Side-chain changes in a minibinder against a DsrE/DsrF-like protein

The starting design is a 65-residue minibinder that lays its second helix across a DsrE/DsrF-like family protein from Litorivicinus lipolyticus. All structures and binding outcomes here are computed predictions, not measurements.

Target sequence: MVPLQAPSFTQLSNHNFDELSALLMRADDLARASNFSPVEPVTFVLHGDEINLFKRANYGVNQSLVDLAARLDAFKVIDVRVCETWLRDNQVAVTDLPPFVELVPFGPSFQAGLARSGAIPF

Starting design: MERFKELLEFVKEYRPEIKKKLSPEKRKKFDGLVKIIEYIIEYSSEDSSEGLLEDYFDELLEALQ

Target residues are always labelled as such; all others belong to the binder. At one end of helix 2, Lys28, Leu33, Lys35 and Ile36 cover a patch formed by target Ala70, Arg71, Ala74, Phe75 and Lys76. In the middle, Tyr39 hydrogen-bonds to target Asp67 and rests against target Ala70, Pro99 and Phe100. At the other end, Tyr43 lies among target Arg56, Tyr59, Pro98 and Pro99, and Ser44, in the following loop, hydrogen-bonds to target Tyr59. Each step modifies the working design, meaning the best so far, and is compared with it.

Step 1. Together, p.Gly32Ala, p.Leu33Ile and p.Tyr43Phe come out ahead in the prediction. Ala32 settles against target Ala74 and Phe75, which glycine only grazed, while Ile33 draws back from target Phe75 and Lys29 picks it up. Phe43 loses a backbone hydrogen bond to target Arg56 and trades target Pro99 for Leu97. Alanine may fill a small gap and steady the helix, but no single change can take the credit. All three enter the working design.

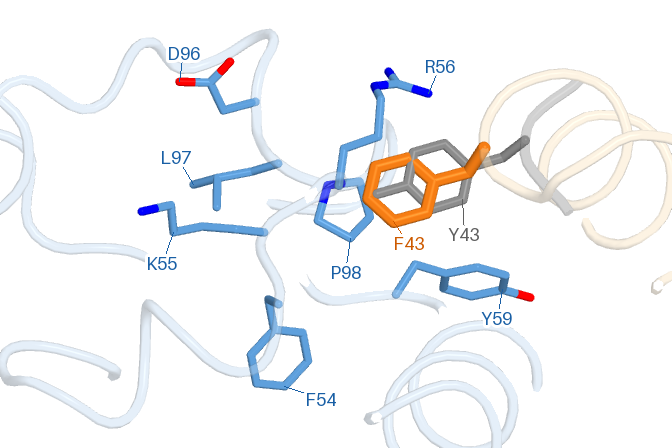
The p.Tyr43Phe change beside target Arg56, Tyr59, Leu97 and Pro98, with the old side chain gray, the new one orange and target residues blue. In every panel, a dashed line is a polar contact in that particular model; the text counts only contacts that most of the models share.

Step 2. With p.Tyr39Lys and p.Glu42Gln, the modelled interaction gets much weaker. No reliable pose emerges. Glutamine removes a charge near target Arg56, but the likelier cost is losing Tyr39, whose ring covers target Val66, Ala70 and Pro98 to Phe100 while it bonds to target Asp67.

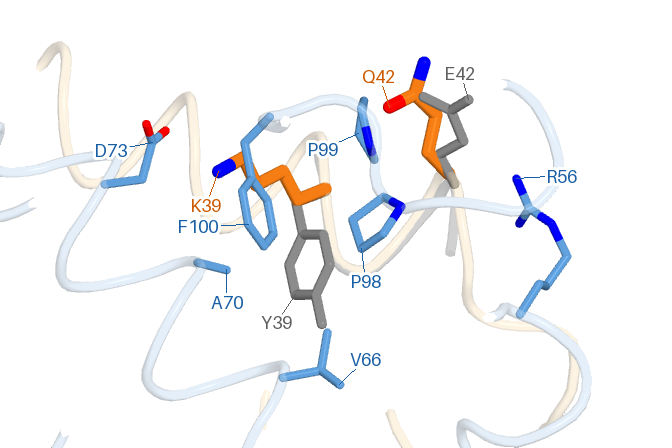
The p.Tyr39Lys and p.Glu42Gln changes, overlaid on the earlier pose, near target Arg56, Ala70 and Pro99.

Step 3. The set p.Glu25Asp, p.Phe43Ala and p.Tyr56Phe is predicted to be strongly deleterious. The binder cannot be placed with confidence. Alanine lacks the ring that spans target Arg56, Tyr59, Leu97 and Pro98, and Phe56 lacks the hydroxyl for hydrogen bonding to target Arg71. Either loss could contribute.

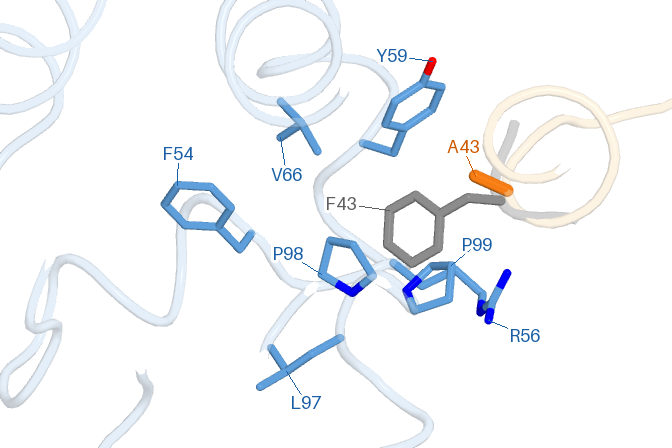
The p.Phe43Ala change, overlaid on the earlier pose, near target Arg56, Tyr59 and Leu97.

Step 4. Combining p.Lys35Arg, p.Phe43Trp and p.Ser44Ile makes the modelled interaction weaker. Arg35 keeps the salt bridge to target Asp73, Ile44 stays against target Tyr59, and Trp43 extends to target Lys55, Asp96 and Pro99. However, Lys29 leaves target Phe75, Glu42 loses its backbone hydrogen bond to target Arg56, and Glu59 its salt bridge to target Arg71. The added bulk may gain local contact at the expense of overall fit.

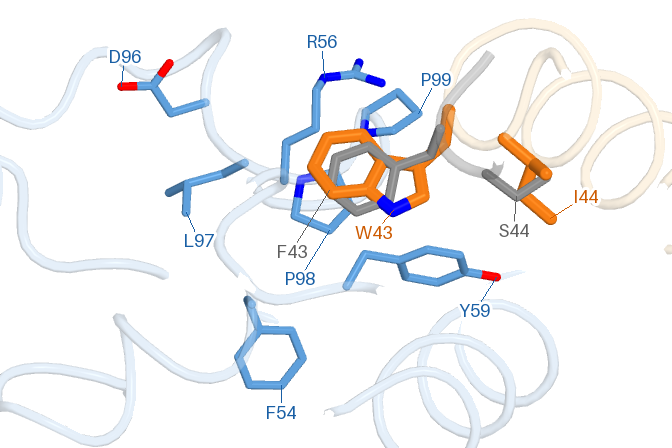
The p.Phe43Trp and p.Ser44Ile changes beside target Arg56, Tyr59 and Asp96.

Step 5. A variant with p.Pro24Gly and p.Phe43Asn comes out far behind in the prediction. Its placement is uncertain. Pro24 has no lasting target contact, so suspicion falls on putting a small polar amide beside target Leu97 and Pro98, though glycine could also loosen helix 2.

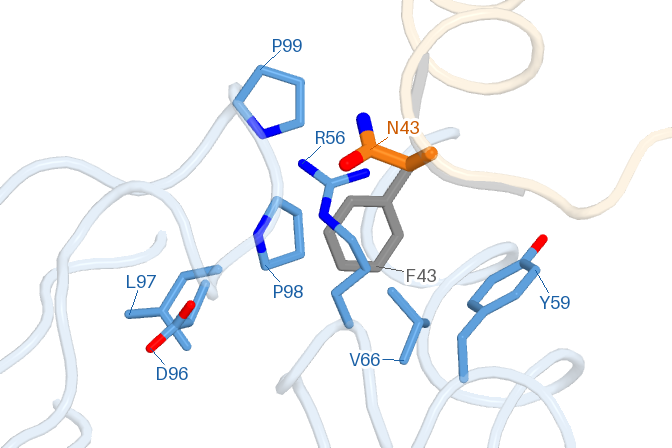
The p.Phe43Asn change, overlaid on the earlier pose, near target Tyr59, Leu97 and Pro98.

Step 6. Introducing p.Glu25Lys, p.Ala32Tyr and p.Ser49Asp is predicted to be highly deleterious. No dependable pose results. Glu25 and Ser49 only skim the target, whereas Ala32 sits directly against target Ala74 and Phe75, where a tyrosine ring probably lacks room.

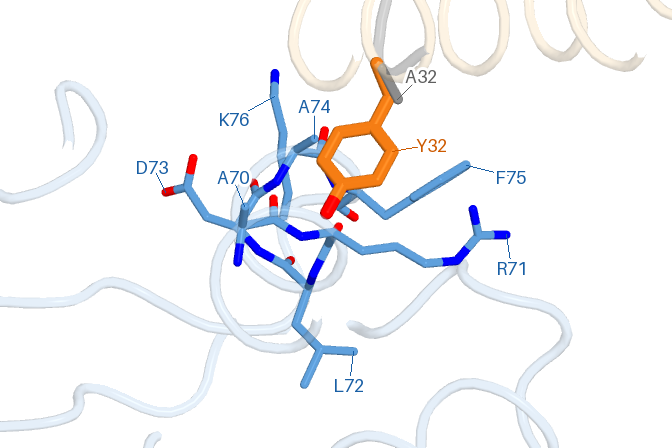
The p.Ala32Tyr change, overlaid on the earlier pose, near target Ala74 and Phe75.

Step 7. After p.Tyr39Met and p.Ser49Asn, the modelled interaction is much weaker. Met39 still meets target Pro99 and Phe100, but gives up target Val66, Ala70 and Pro98 and the hydrogen bond to target Asp67. Asn49 remains as peripheral as serine, which points to the missing ring and hydroxyl at 39.

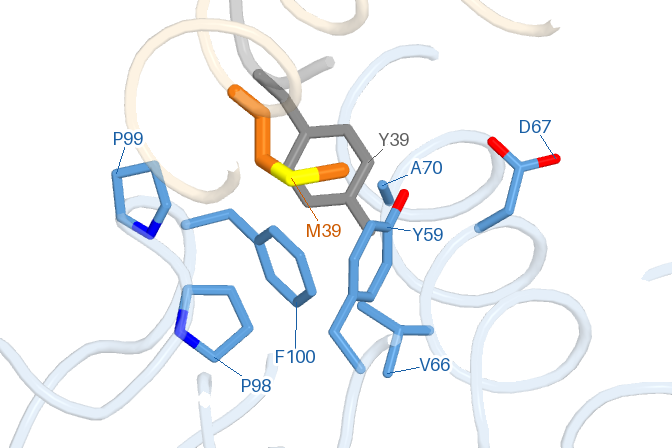
The p.Tyr39Met change beside target Asp67, Pro99 and Phe100.

Step 8. The pair p.Ala32Lys and p.Ser44Asp falls far behind in the prediction. The binder finds no convincing position. Lysine plausibly crowds nonpolar target Ala74 and Phe75 with a long, charged side chain, and aspartate may be costly to desolvate against target Tyr59.

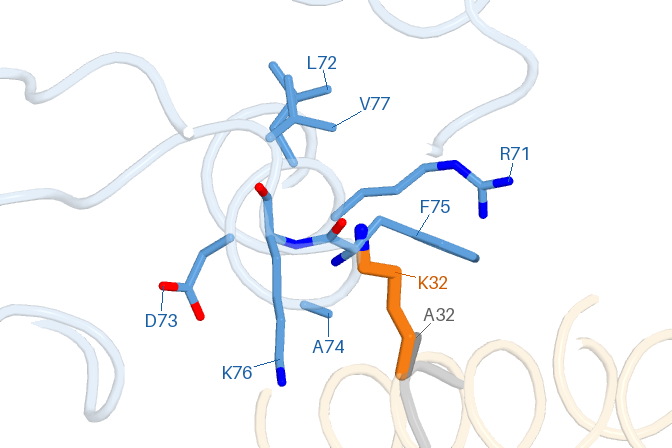
The p.Ala32Lys change, overlaid on the earlier pose, near target Ala74 and Phe75.

Step 9. With p.Ser45Pro and p.Ser48Arg, the modelled interaction gets stronger. Pro45 rests against target Tyr59, which serine hardly reached. In helix 3, where Ser48 had no steady partner, Arg48 hydrogen-bonds to target Gln63 and the backbone of target Gly60. Proline offers the aromatic ring a nonpolar surface and arginine supplies reach, so both may help by extending the interface. Both join the working design.

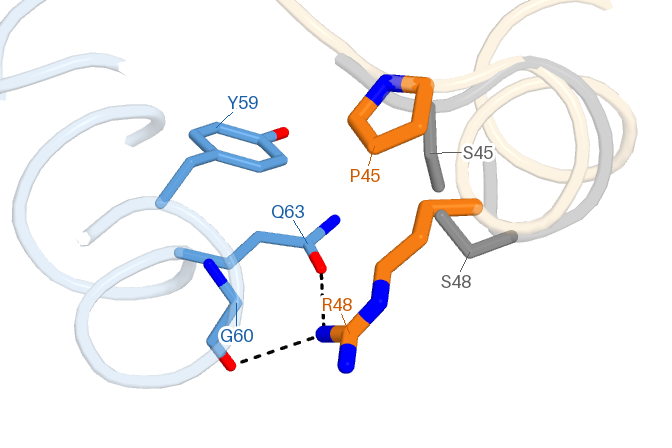
The p.Ser45Pro and p.Ser48Arg changes beside target Tyr59, Gly60 and Gln63.

Step 10. Together, p.Glu42Lys, p.Phe43Asn and p.Arg48Phe are predicted to be strongly deleterious. The pose is unresolved, and each change is suspect. Lys42 puts a like charge where glutamate forms a salt bridge with target Arg56, Asn43 removes the ring, and phenylalanine cannot reproduce the hydrogen bonds of an arginine side chain.

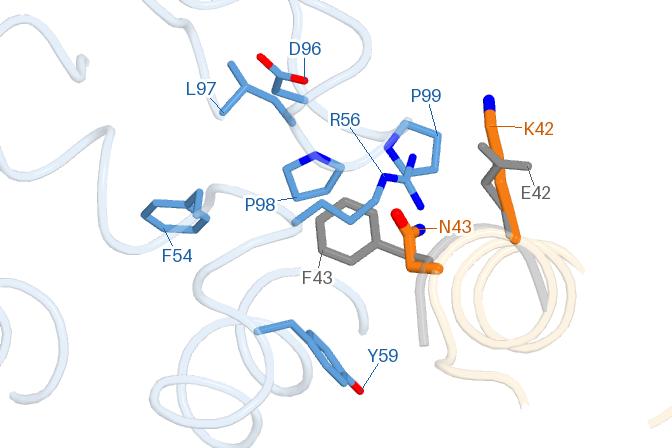
The p.Glu42Lys and p.Phe43Asn changes, overlaid on the earlier pose, near target Arg56, Tyr59 and Pro99.

Step 11. The set p.Ala32Leu, p.Phe43Tyr and p.Arg48Tyr comes out far behind in the prediction. No trustworthy pose is found. The starting design accommodates Tyr43, so likelier causes are crowding by Leu32 and loss of the Arg48 bonds to target Gly60 and Gln63.

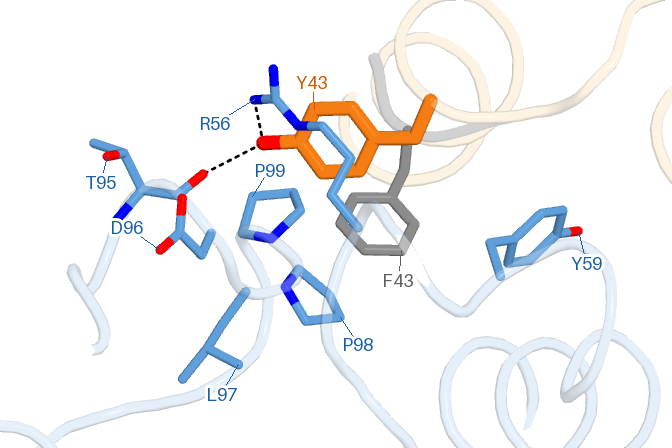
The p.Phe43Tyr change beside target Arg56, Tyr59 and Leu97.

Step 12. Combining p.Phe43Ile, p.Leu52Phe and p.Glu59Arg makes the modelled interaction much weaker. The binder sits differently: Phe52 takes the site Phe43 held, and Ile43 moves to target Phe100. Position 59, now positive, leaves target Arg71 for a salt bridge with target Asp67 and hydrogen bonds to target Tyr59 and Gln63. The swap suggests that the site attracts an aromatic ring, even in a poorer overall arrangement.

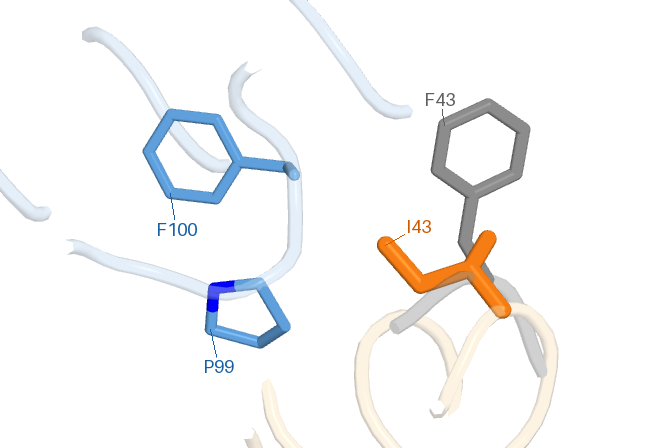
The p.Phe43Ile change near target Pro99 and Phe100, with the old binder overlaid on the new pose.

Step 13. The pair p.Ile36Ala and p.Glu59Arg is predicted to be highly deleterious. The binder has no well-defined placement. Alanine probably leaves a gap where Ile36 meets target Arg71 and Ala74, while Arg59 replaces a salt bridge to target Arg71 with likely repulsion.

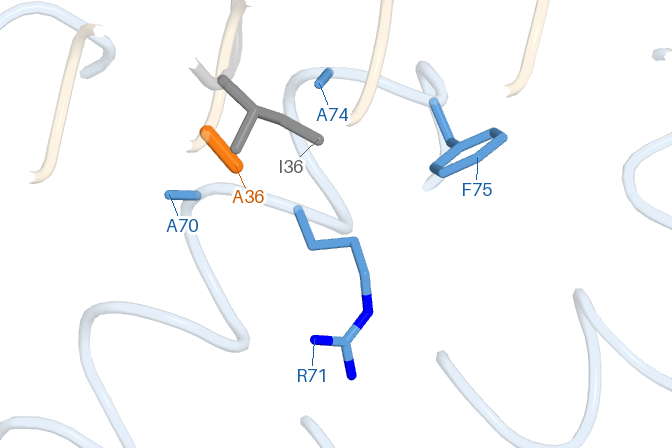
The p.Ile36Ala change beside target Arg71, Ala74 and Phe75.

Step 14. A variant with p.Lys35Arg and p.Glu42Ser lands far behind in the prediction. Arg35 preserves lysine's contacts. Ser42 still hydrogen-bonds to target Arg56 and touches target Pro99, but the salt bridge is gone, and Phe43 lifts away from target Leu97, Pro98 and Pro99. The charge on Glu42 may therefore help seat the neighbouring ring.

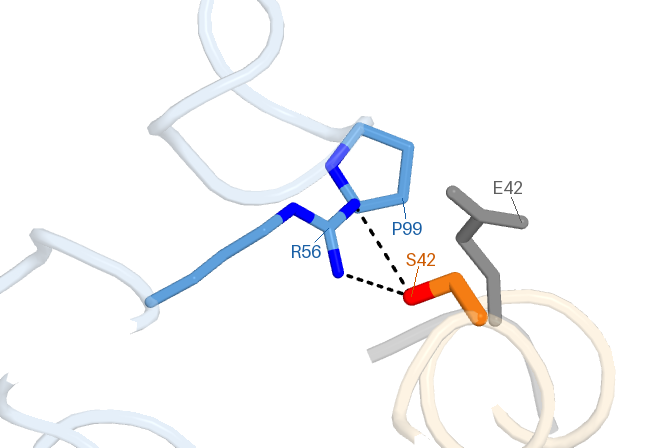
The p.Glu42Ser change beside target Arg56 and Pro99.

Step 15. Introducing p.Lys28Phe and p.Ala63Val is predicted to be beneficial. Position 28 exchanges a hydrogen bond to the backbone of target Phe36 for packing against target Pro38, Phe75 and Lys76, while Lys29 releases target Phe75. Val63, like alanine, makes no steady target contact. The new ring on this largely nonpolar patch is the likelier contributor, though it is not tested alone. Both changes enter the working design.

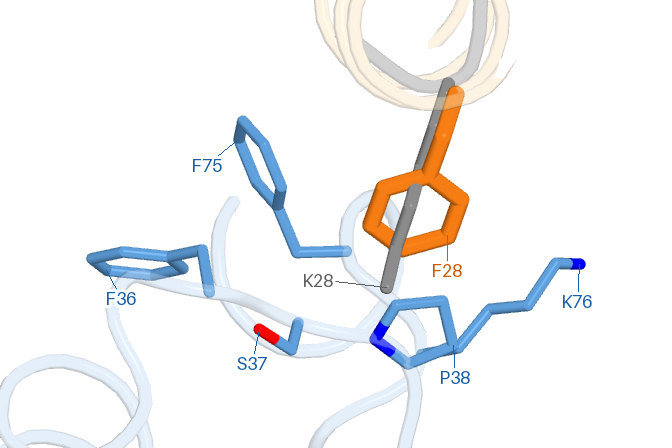
The p.Lys28Phe change beside target Pro38, Phe75 and Lys76.

Step 16. With p.Asp31Tyr and p.Tyr56Trp, the modelled interaction gets weaker. Neither residue at 31 engages the target steadily. Trp56 leans on target Arg71 instead of hydrogen-bonding to it, Glu59 loses its salt bridge there, and Phe28 slips off target Pro38. The larger ring may disturb the polar contacts around that arginine.

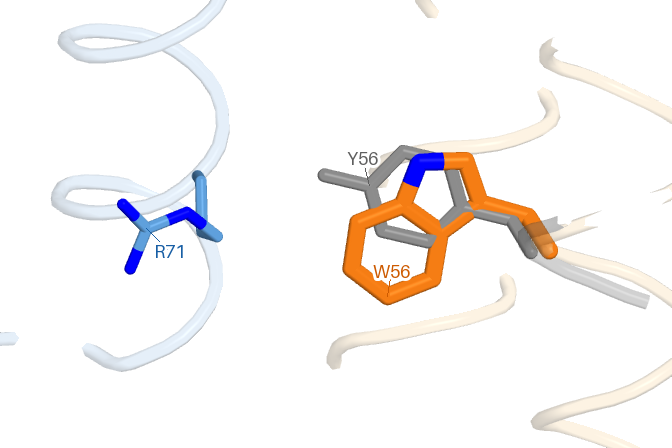
The p.Tyr56Trp change beside target Arg71.

Step 17. Together, p.Asp31Tyr, p.Phe43Ile and p.Tyr56Trp come out far behind in the prediction. No reliable pose remains. Only Ile43 distinguishes this variant from that of step 16, which ties the further decline to it. A branched aliphatic side chain apparently cannot replace the flat ring among target Arg56, Tyr59 and Leu97 to Pro99.

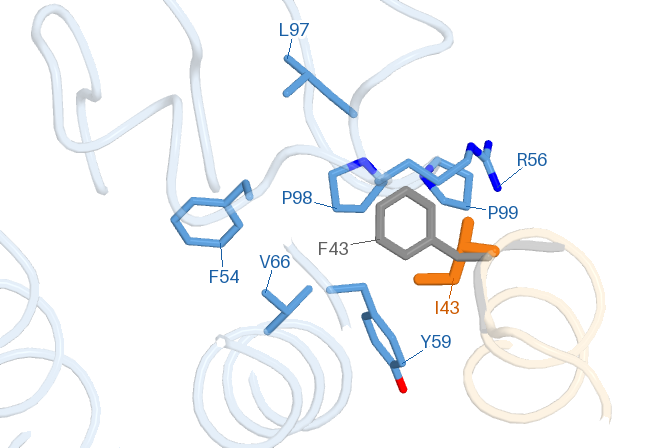
The p.Phe43Ile change, overlaid on the earlier pose, near target Arg56, Tyr59 and Pro98.

The best design overall is that of step 15, carrying p.Lys28Phe, p.Gly32Ala, p.Leu33Ile, p.Tyr43Phe, p.Ser45Pro, p.Ser48Arg and p.Ala63Val. It comes out far ahead of the start in the prediction, with a confidently modelled interface.

Final design: MERFKELLEFVKEYRPEIKKKLSPEKRFKFDAIVKIIEYIIEFSPEDRSEGLLEDYFDELLEVLQ

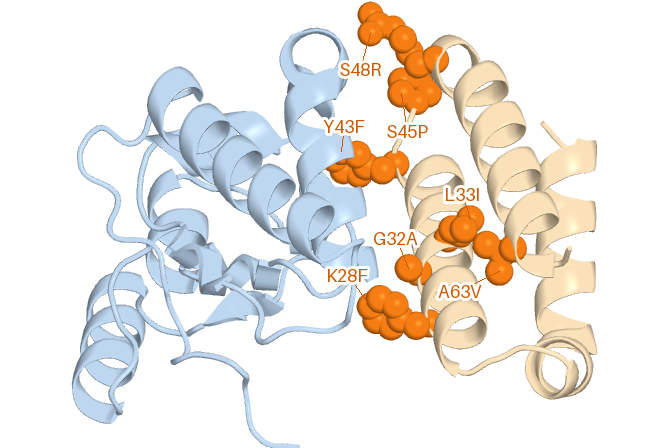
The whole final complex, with the target pale blue, the binder pale orange and side chains that differ from the start as orange spheres.

The predictions favor an interface carried by three aromatic residues on helix 2: Phe28 against target Pro38 and Phe75, Tyr39 linking target Asp67 to the nonpolar surface around target Pro99, and Phe43 among target Arg56, Tyr59 and Leu97 to Pro99. Between them fit a small Ala32 and a hydrophobic Ile36. Around this core, the favored design pairs Lys35 with target Asp73, Glu42 with target Arg56, and Tyr56 and Glu59 with target Arg71. Ser44 and Pro45 meet target Tyr59, and a long hydrogen-bond donor, Arg48, reaches target Gly60 and Gln63.

Because the changes come in groups, most single-position preferences are inferred. With that limit, the predictions favor avoiding bulk at 32, truncation at 36, non-aromatic residues at 39 or 43, tryptophan at 43 or 56, aromatic residues at 48, and loss of the negative charge at 42 or 59.